# A minibinder against adenylate kinase

The binder covers a surface built from both loops and helices. One part is a loop rich in aromatic side chains, another is a helical face that mixes hydrophobic and polar residues, and smaller loops border them. The target is an adenylate kinase from a hydrothermal vent metagenome, and the sequence shown may be a single domain of it.

Target sequence: MNLVDAKKISIVGNSGAGKSTFSRKLGKVLKIEVYAIDKIYWLPGWKLRDQDSFERRHSEWLEKDSWIIEGVGYWREMEKRISESDIVIFLDVPVELCKKRAEIRIKEEIKYPNKNITKGCVYSNVKKLQMETIINFHNSLRPKLVNYLSSINSGKLKIVSDPKELQYES

Starting binder, 80 residues: MDAEAAIDSGFAFLRDLERRERRRRGGRRRRRRRRQIRRLRRWLRSLRRLYRQGVISSAQVPSFMKGFRDMMVGLWDDDD

Predicted complex (target, then binder):
């Protein structure tokens, strides 16, 4: 199936893979609403939403005639979403590039409130925290995703290692 | 928004996971999940410390909590 004919699209990938940017561009081109898993993963006050409540919100999205949903969320709901997708895009960006993109964001966003702490030490502490999540995805979640995705209809799976290489018009 | 509440909800989530793990029969899989829960708790403590030091702003905490969530994937789904 060509990407331009799809109405229901799932997008998964590591933090730093560019899922958000890619999803927004794709939604604009296809004129399909983009839903981010992160929008329903949180309750007010940024509290984690439980799986039952997540399932109910997620099902509301799946009932629509068309959608682009980016992110993983709870695994069971991801499996349902992928089974209902016309196209599944795995942004399998090399982990080193994901790390590099995250480093740039950290440098732009962190603050240095304590003059007694060197900027290098503060940066290193924040970097370590972020790198642990990226490395965990690569070492733990990615193998699970690859194994699961190998079991679905290969005609609907698109694996992208460089988001710039994906053509909307192909 | 209340960044402390977001981080506290992560700790509450891990306490609930630990409670479920205590009710399961022992084994390699249970021991692995318990180690992962301890790792996630240390990670949350580090996030809270950096937030309280003012290094990470309230606006940034949700992004880190997304990473926490991703690290929790698999702790639930493998057993059910």
């Amino acid at each position: 199936m060509n990407l331009v004919d799809a109405k229901k699209i799932s997008i998964v990938g590591n933090s730093g893979a560019g899922k958000s940017t890619f999803s927004r561009k794709l939604g604009k081109v296809l004129k399909i609403e983009v839903y981010a898993i992160d929008k329903i993963y949180w309750l007010p006050g940024w509290k984690l939403r439980d799986q039952d409540s997540f399932e109910r919100r997620h099902s509301e999205w799946l009932e629509k005639d068309s959608w682009i949903i980016e992110g993983v969320g709870y695994w069971r709901e991801m499996e349902k979403r992928i089974s209902e997708s016309d196209i599944v895009i795995f942004l399998d960006v090399p982990v080193e590039l994901c790390k590099k993109r995250a480093e740039i964001r950290i440098k732009e966003e962190i603050k240095y409130p304590n003059k007694n702490i060197t900027k290098g030490c503060v940066y290193s502490n924040v970097k370590k925290l972020q790198m642990e999540t990226i490395i965990n995805f690569h070492n733990s979640l990615r193998p699970k995703l690859v194994n699961y995705l190998s079991s679905i209809n290969s005609g609907k799976l698109k694996i992208v290692s460089d988001p710039k290489e994906l053509q909307y018009e192909s | 928004m209340d960044a402390e509440a977001a981080i506290d909800s992560g700790f509450a989530f891990l306490r609930d996971l630990e409670r479920r793990e205590r009710r399961r029969r022992g084994g390699r899989r249970r021991r692995r999940r318990r180690r992962q829960i301890r790792r996630l708790r240390r990670w949350l403590r580090s996030l809270r410390r950096l937030y309280r030091q003012g290094v990470i702003s309230s606006a940034q905490v949700p992004s880190f909590m997304k990473g926490f969530r991703d690290m929790m994937v698999g702790l639930w789904d493998d057993d059910d």

Nothing here is measured: the structures are predicted, and the effect of each substitution is inferred from how a model rates the interface.

At the start, binder helices 1 and 3 meet the target loop carrying Y41, W42, W46 and L48, while helices 2 and 3 lie against the target face from N125 to N136. Each mutant is made from, and compared with, the template, meaning the best design so far.

## Helix 3 and the target's aromatic loop

With P62->L, predicted affinity rises. This position, early in binder helix 3, rests against target W46 as either proline or leucine. Elsewhere, binder S46 gains contact with target L129, and binder V55 with target I110. Leucine probably offers the tryptophan ring a larger, more adaptable hydrophobic surface, and it may also suit the helix better. This mutant becomes the template.

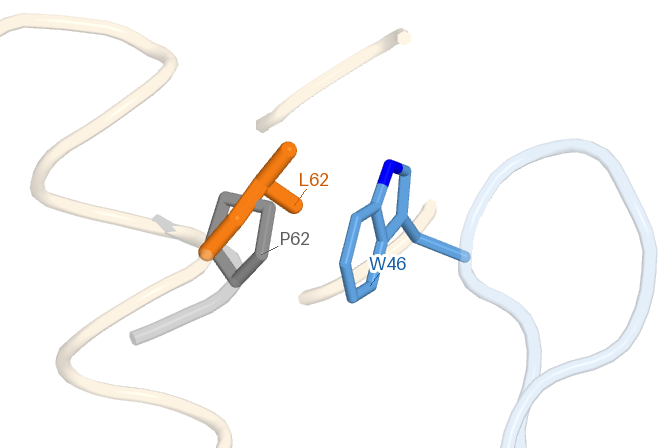
P62->L beside target W46, with the old side chain in gray, the new one in orange and target residues in blue. Throughout, dashed lines are the polar contacts of just the one model drawn; the text goes by what most predictions agree on, which may be fewer bonds.

The R69->P mutant is predicted to bind more weakly. In the template, this helix 3 arginine forms a salt bridge with target D38 and leans on target Y41. Proline keeps the tyrosine contact but cannot pair with the aspartate. Binder F68 gains contact with target L48, while binder S46 leaves target L129. The lost salt bridge is a plausible cause, and the template keeps R69.

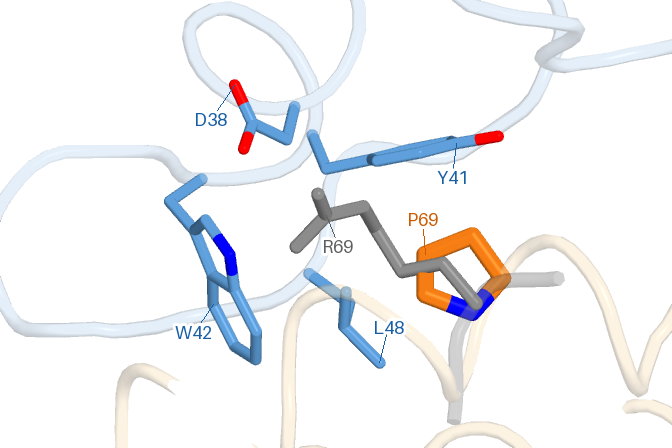
R69->P with target D38, Y41, W42 and L48.

## Helix 2 and the loop that follows it

Predicted affinity falls sharply with V55->R. The valine, in the loop between binder helices 2 and 3, nestles against target I110 and V122, and its backbone hydrogen-bonds to that of target K111. The model cannot place the mutant reliably, so there are no new contacts to interpret. A long, charged side chain is probably a poor match for this hydrophobic spot, and valine stays.

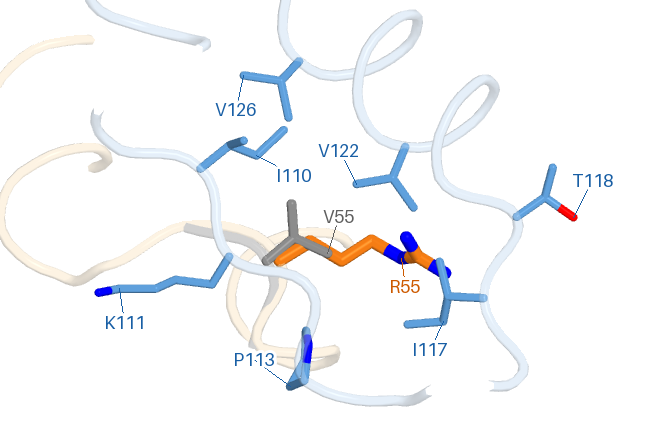
V55->R laid onto the template's pose, with target I110, K111, P113, I117, V122 and V126.

L47->W is predicted to bind far worse. The leucine, in binder helix 2, lies against target L129, whereas the tryptophan mutant has no dependable binding arrangement. Tryptophan is hydrophobic too, but its large, rigid ring may not fit the space that leucine fills. The substitution is dropped.

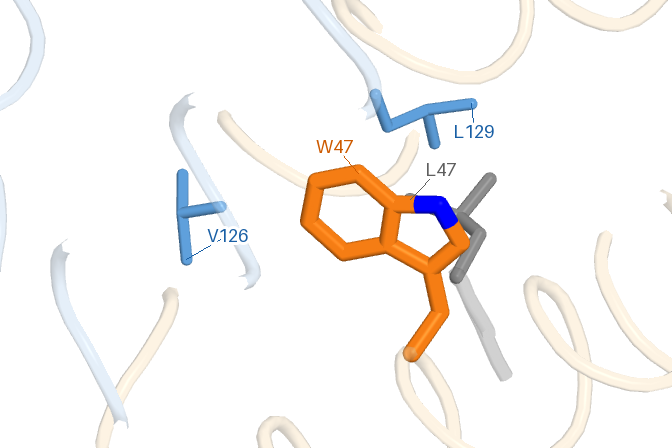
L47->W with target V126 and L129.

For L47->N, predicted binding is greatly reduced. Asparagine is close to leucine in size but would present a polar amide to target L129, and again the model settles on no clear placement. Together, the two mutants suggest that position 47 needs both moderate size and hydrophobicity, whether for the interface or for the binder's own fold. Leucine is retained.

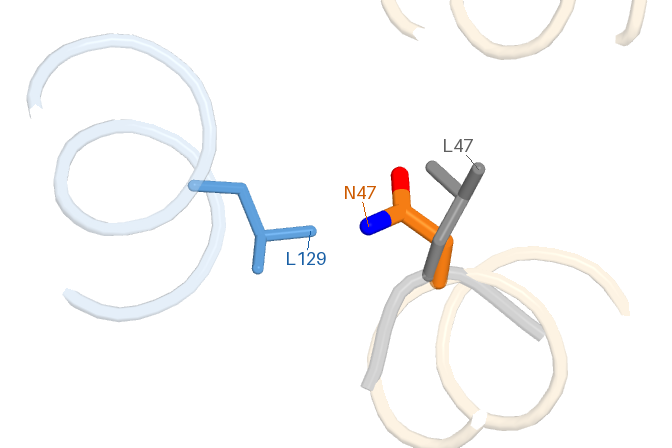
L47->N laid onto the template's pose, with target L129.

The double mutant V55->A with L62->P is predicted to bind worse. Alanine only grazes target V122 and V126, lacking valine's contact with target I110 and its backbone hydrogen bond to target K111. The restored proline still meets target W46, and binder D77 picks up target W75. Shrinking the valine may cost hydrophobic contact, but this mutant also reverses the earlier favorable substitution, so the effect of alanine cannot be separated out. Neither change is kept.

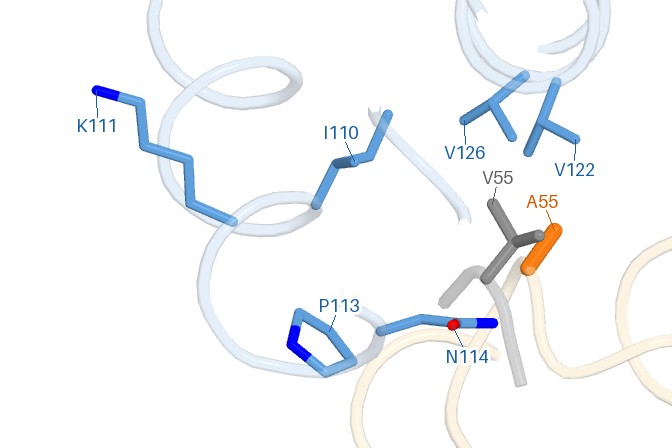
V55->A with target I110, K111, P113, N114, V122 and V126.

When R39->Q and F68->T are combined, predicted affinity falls steeply. In the template, R39 of binder helix 2 only brushes target E132 and N136, and F68 of helix 3 has slight contact with target L48. The mutant's position on the target is uncertain. Such light contacts do not explain so large a loss. Removing the phenylalanine might disturb the binder's core, but neither substitution is tested alone, and both are discarded.

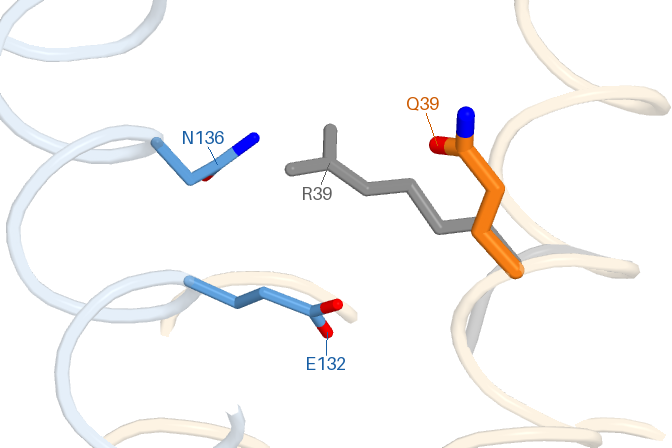
R39->Q laid onto the template's pose, with target E132 and N136.

## The two ends of helix 3

D78->P leaves predicted binding essentially unchanged. The aspartate, in the binder's C-terminal tail, has no persistent contact with the target. Proline reaches target W75, while binder K66 loses contact with target D38. The gain and loss may offset each other, or both may matter little. The template stays as it is.

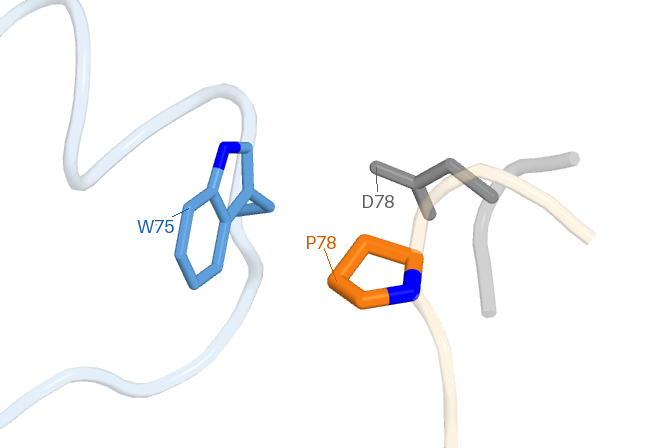
D78->P with target W75, the old binder laid onto the new pose.

Q60->N is predicted to bind about as well as the template. At the start of binder helix 3, glutamine rests against target E109, and the shorter asparagine hydrogen-bonds to it instead. Binder V55 meanwhile loses target I110. Either amide seems acceptable here, perhaps because a hydrogen bond at the rim of an interface largely replaces one to water. Q60 remains.

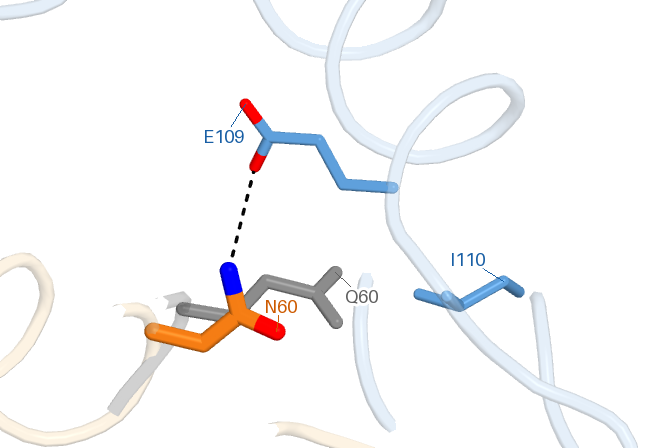
Q60->N with target E109 and I110.

Predicted binding is improved by W76->E. In the binder's tail, the tryptophan spreads over target G73, Y74 and W75. Glutamate keeps only the Y74 contact, and binder F68 firms up against target L48. The shrinking local contact does not itself explain the gain. One possibility is that removing the bulky ring lets helix 3 sit better, with a charged residue well suited to a partly exposed tail. E76 joins L62 in the template.

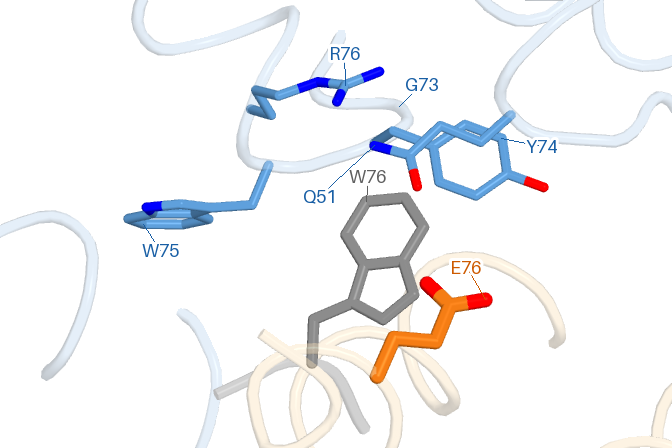
W76->E with target Q51, G73, Y74, W75 and R76.

The mutant carrying G67->S and V73->A is predicted to bind more tightly. Both positions are in binder helix 3. Serine makes proper contact with target T133, which glycine hardly reaches. Alanine keeps valine's contact with target L141, and its backbone adds a hydrogen bond to target K144.

The rest of the interface shifts as well. Binder D2 now touches and hydrogen-bonds to target W46, and binder V55 meets target I117. In binder helix 2, S46 and L47 lose target L129, and L50 loses target V126. Serine and alanine generally favor a helix more than the residues they replace, and the smaller residue at 73 may allow a closer approach. The credit cannot be divided between them, and both enter the template.

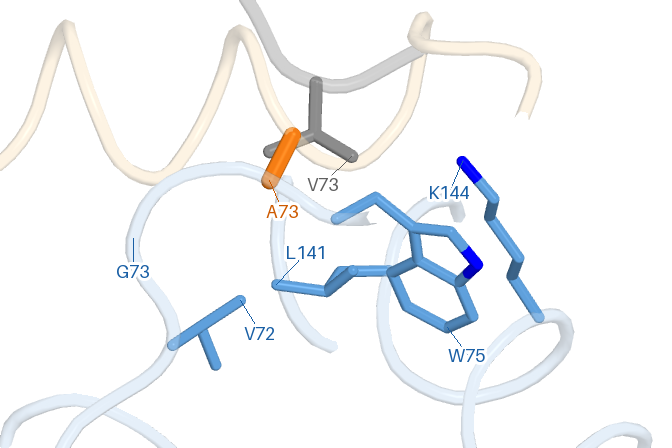
V73->A with target V72, G73, W75, L141 and K144.

Pairing R29->E with G74->A makes no appreciable difference to predicted affinity. Position 29, in binder helix 2, has no lasting target contact with either charge. In helix 3, the new alanine settles against target S140 and L141, which glycine only skims, but neighboring A73 loses L141. Binder M1 replaces D2 at target W46, and binder E76 gains target W75. Contacts appear to be traded with no net benefit, and the pair is not carried forward.

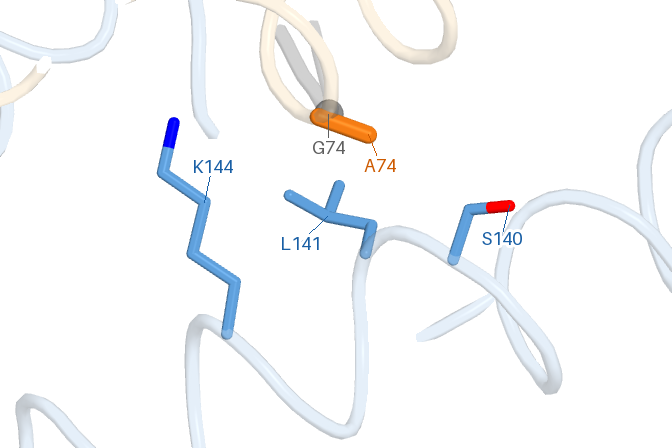
G74->A with target S140, L141 and K144.

## Helix 3 and the loop leading into it

With Q60->W and K66->W together, the binder is predicted to bind much more weakly. In helix 3, Q60 lies only loosely near target K111 and V126, whereas W60 presses against target I106, E109 and V126. Binder K66 runs along target D38, Y41 and W42, and W66 keeps D38 and W42 but loses Y41. Binder D2 loses target W46 and binder V55 loses target I117, although binder M1 and L47 gain contacts.

The rings may crowd the interface, and removing a positive charge beside target D38 may add to the cost. Either substitution could be responsible, and neither is kept.

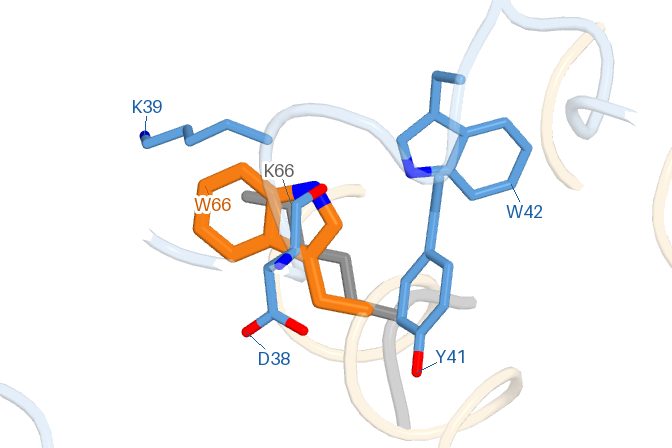
K66->W with target D38, K39, Y41 and W42.

On the current template, V55->R lowers predicted affinity, though less drastically than before. The binder's valine now sits against target I117 and V122. Arginine makes only glancing contact with these and with target P113, C121 and N125. Binder A6 also loses its backbone hydrogen bond to target W46, and binder K66 comes near the like-charged target K39, while binder D70 gains contact with target Y41. Both arginine mutants point to a preference for a compact hydrophobic residue, so V55 stays.

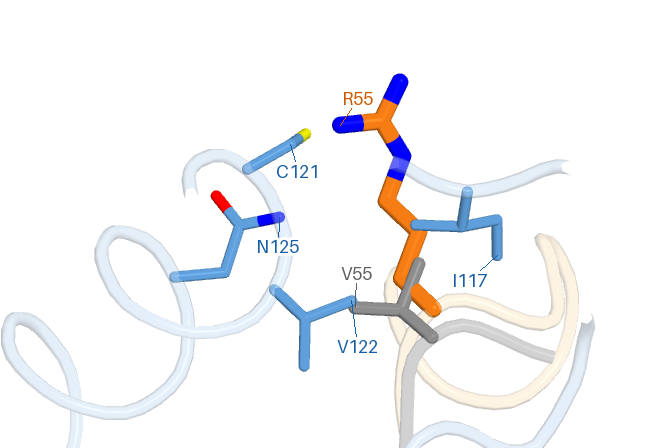
V55->R with target I117, C121, V122 and N125.

R69->P, made on this same template, leaves predicted binding about the same. Here the binder's arginine lies against target Y41 and Y74, without the salt bridge to target D38, and proline keeps only Y41. Binder D2 and A6 lose hydrogen bonds to target W46, and binder S9 leaves target K47. In exchange, binder A6, L47 and M72 gain contacts with target W46, L129 and L48, respectively. The contrast with the earlier proline mutant suggests that arginine matters mainly when it pairs with D38. The template is left unchanged.

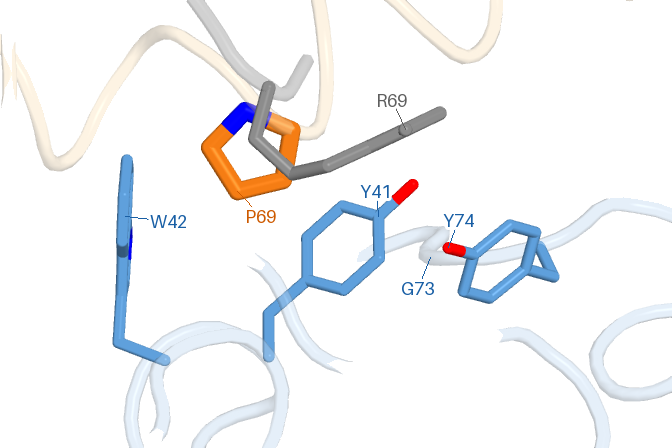
R69->P with target Y41, W42, G73 and Y74.

## The resulting complex

The best design carries P62->L, G67->S, V73->A and W76->E. It is predicted to bind far better than the starting binder, and its interface is modelled with confidence.

Final sequence: MDAEAAIDSGFAFLRDLERRERRRRGGRRRRRRRRQIRRLRRWLRSLRRLYRQGVISSAQVLSFMKSFRDMMAGLEDDDD

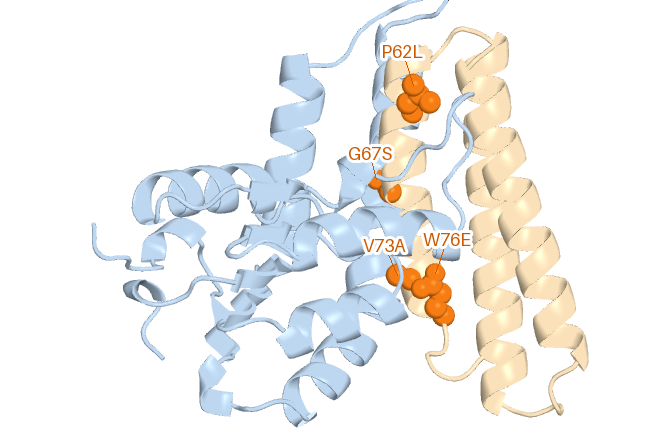
The whole final complex, with the target in pale blue, the binder in pale orange and the side chains that differ from the start as orange spheres.

## What this target wants from a binder

The predictions favor hydrophobic side chains on both main parts of the site. At the aromatic loop, binder L62 covers target W42 and W46 and is preferred to proline, while binder F13, M65 and F68 gather around target L48. On the helical face, binder W43, L50, F64 and M71 cover the stretch from target N125 to N136, although these positions are never varied. Moderately sized hydrophobic residues are favored at binder positions 47 and 55, with V55 against target I117 and V122.

Along helix 3, the predictions favor small residues facing target T133 and L141, with binder S67 and A73 supported as a pair. Long, basic K66 and R69 lie across target Y41, with arginine's value depending on context. In the tail, glutamate is preferred to tryptophan at 76.

The changes to avoid are arginine at 55, a bulky or polar residue at 47, tryptophans at 60 and 66 together, and R39->Q combined with F68->T. Added contact is not enough in itself, since the new contacts at binder positions 60, 74 and 78 come with no predicted gain in affinity.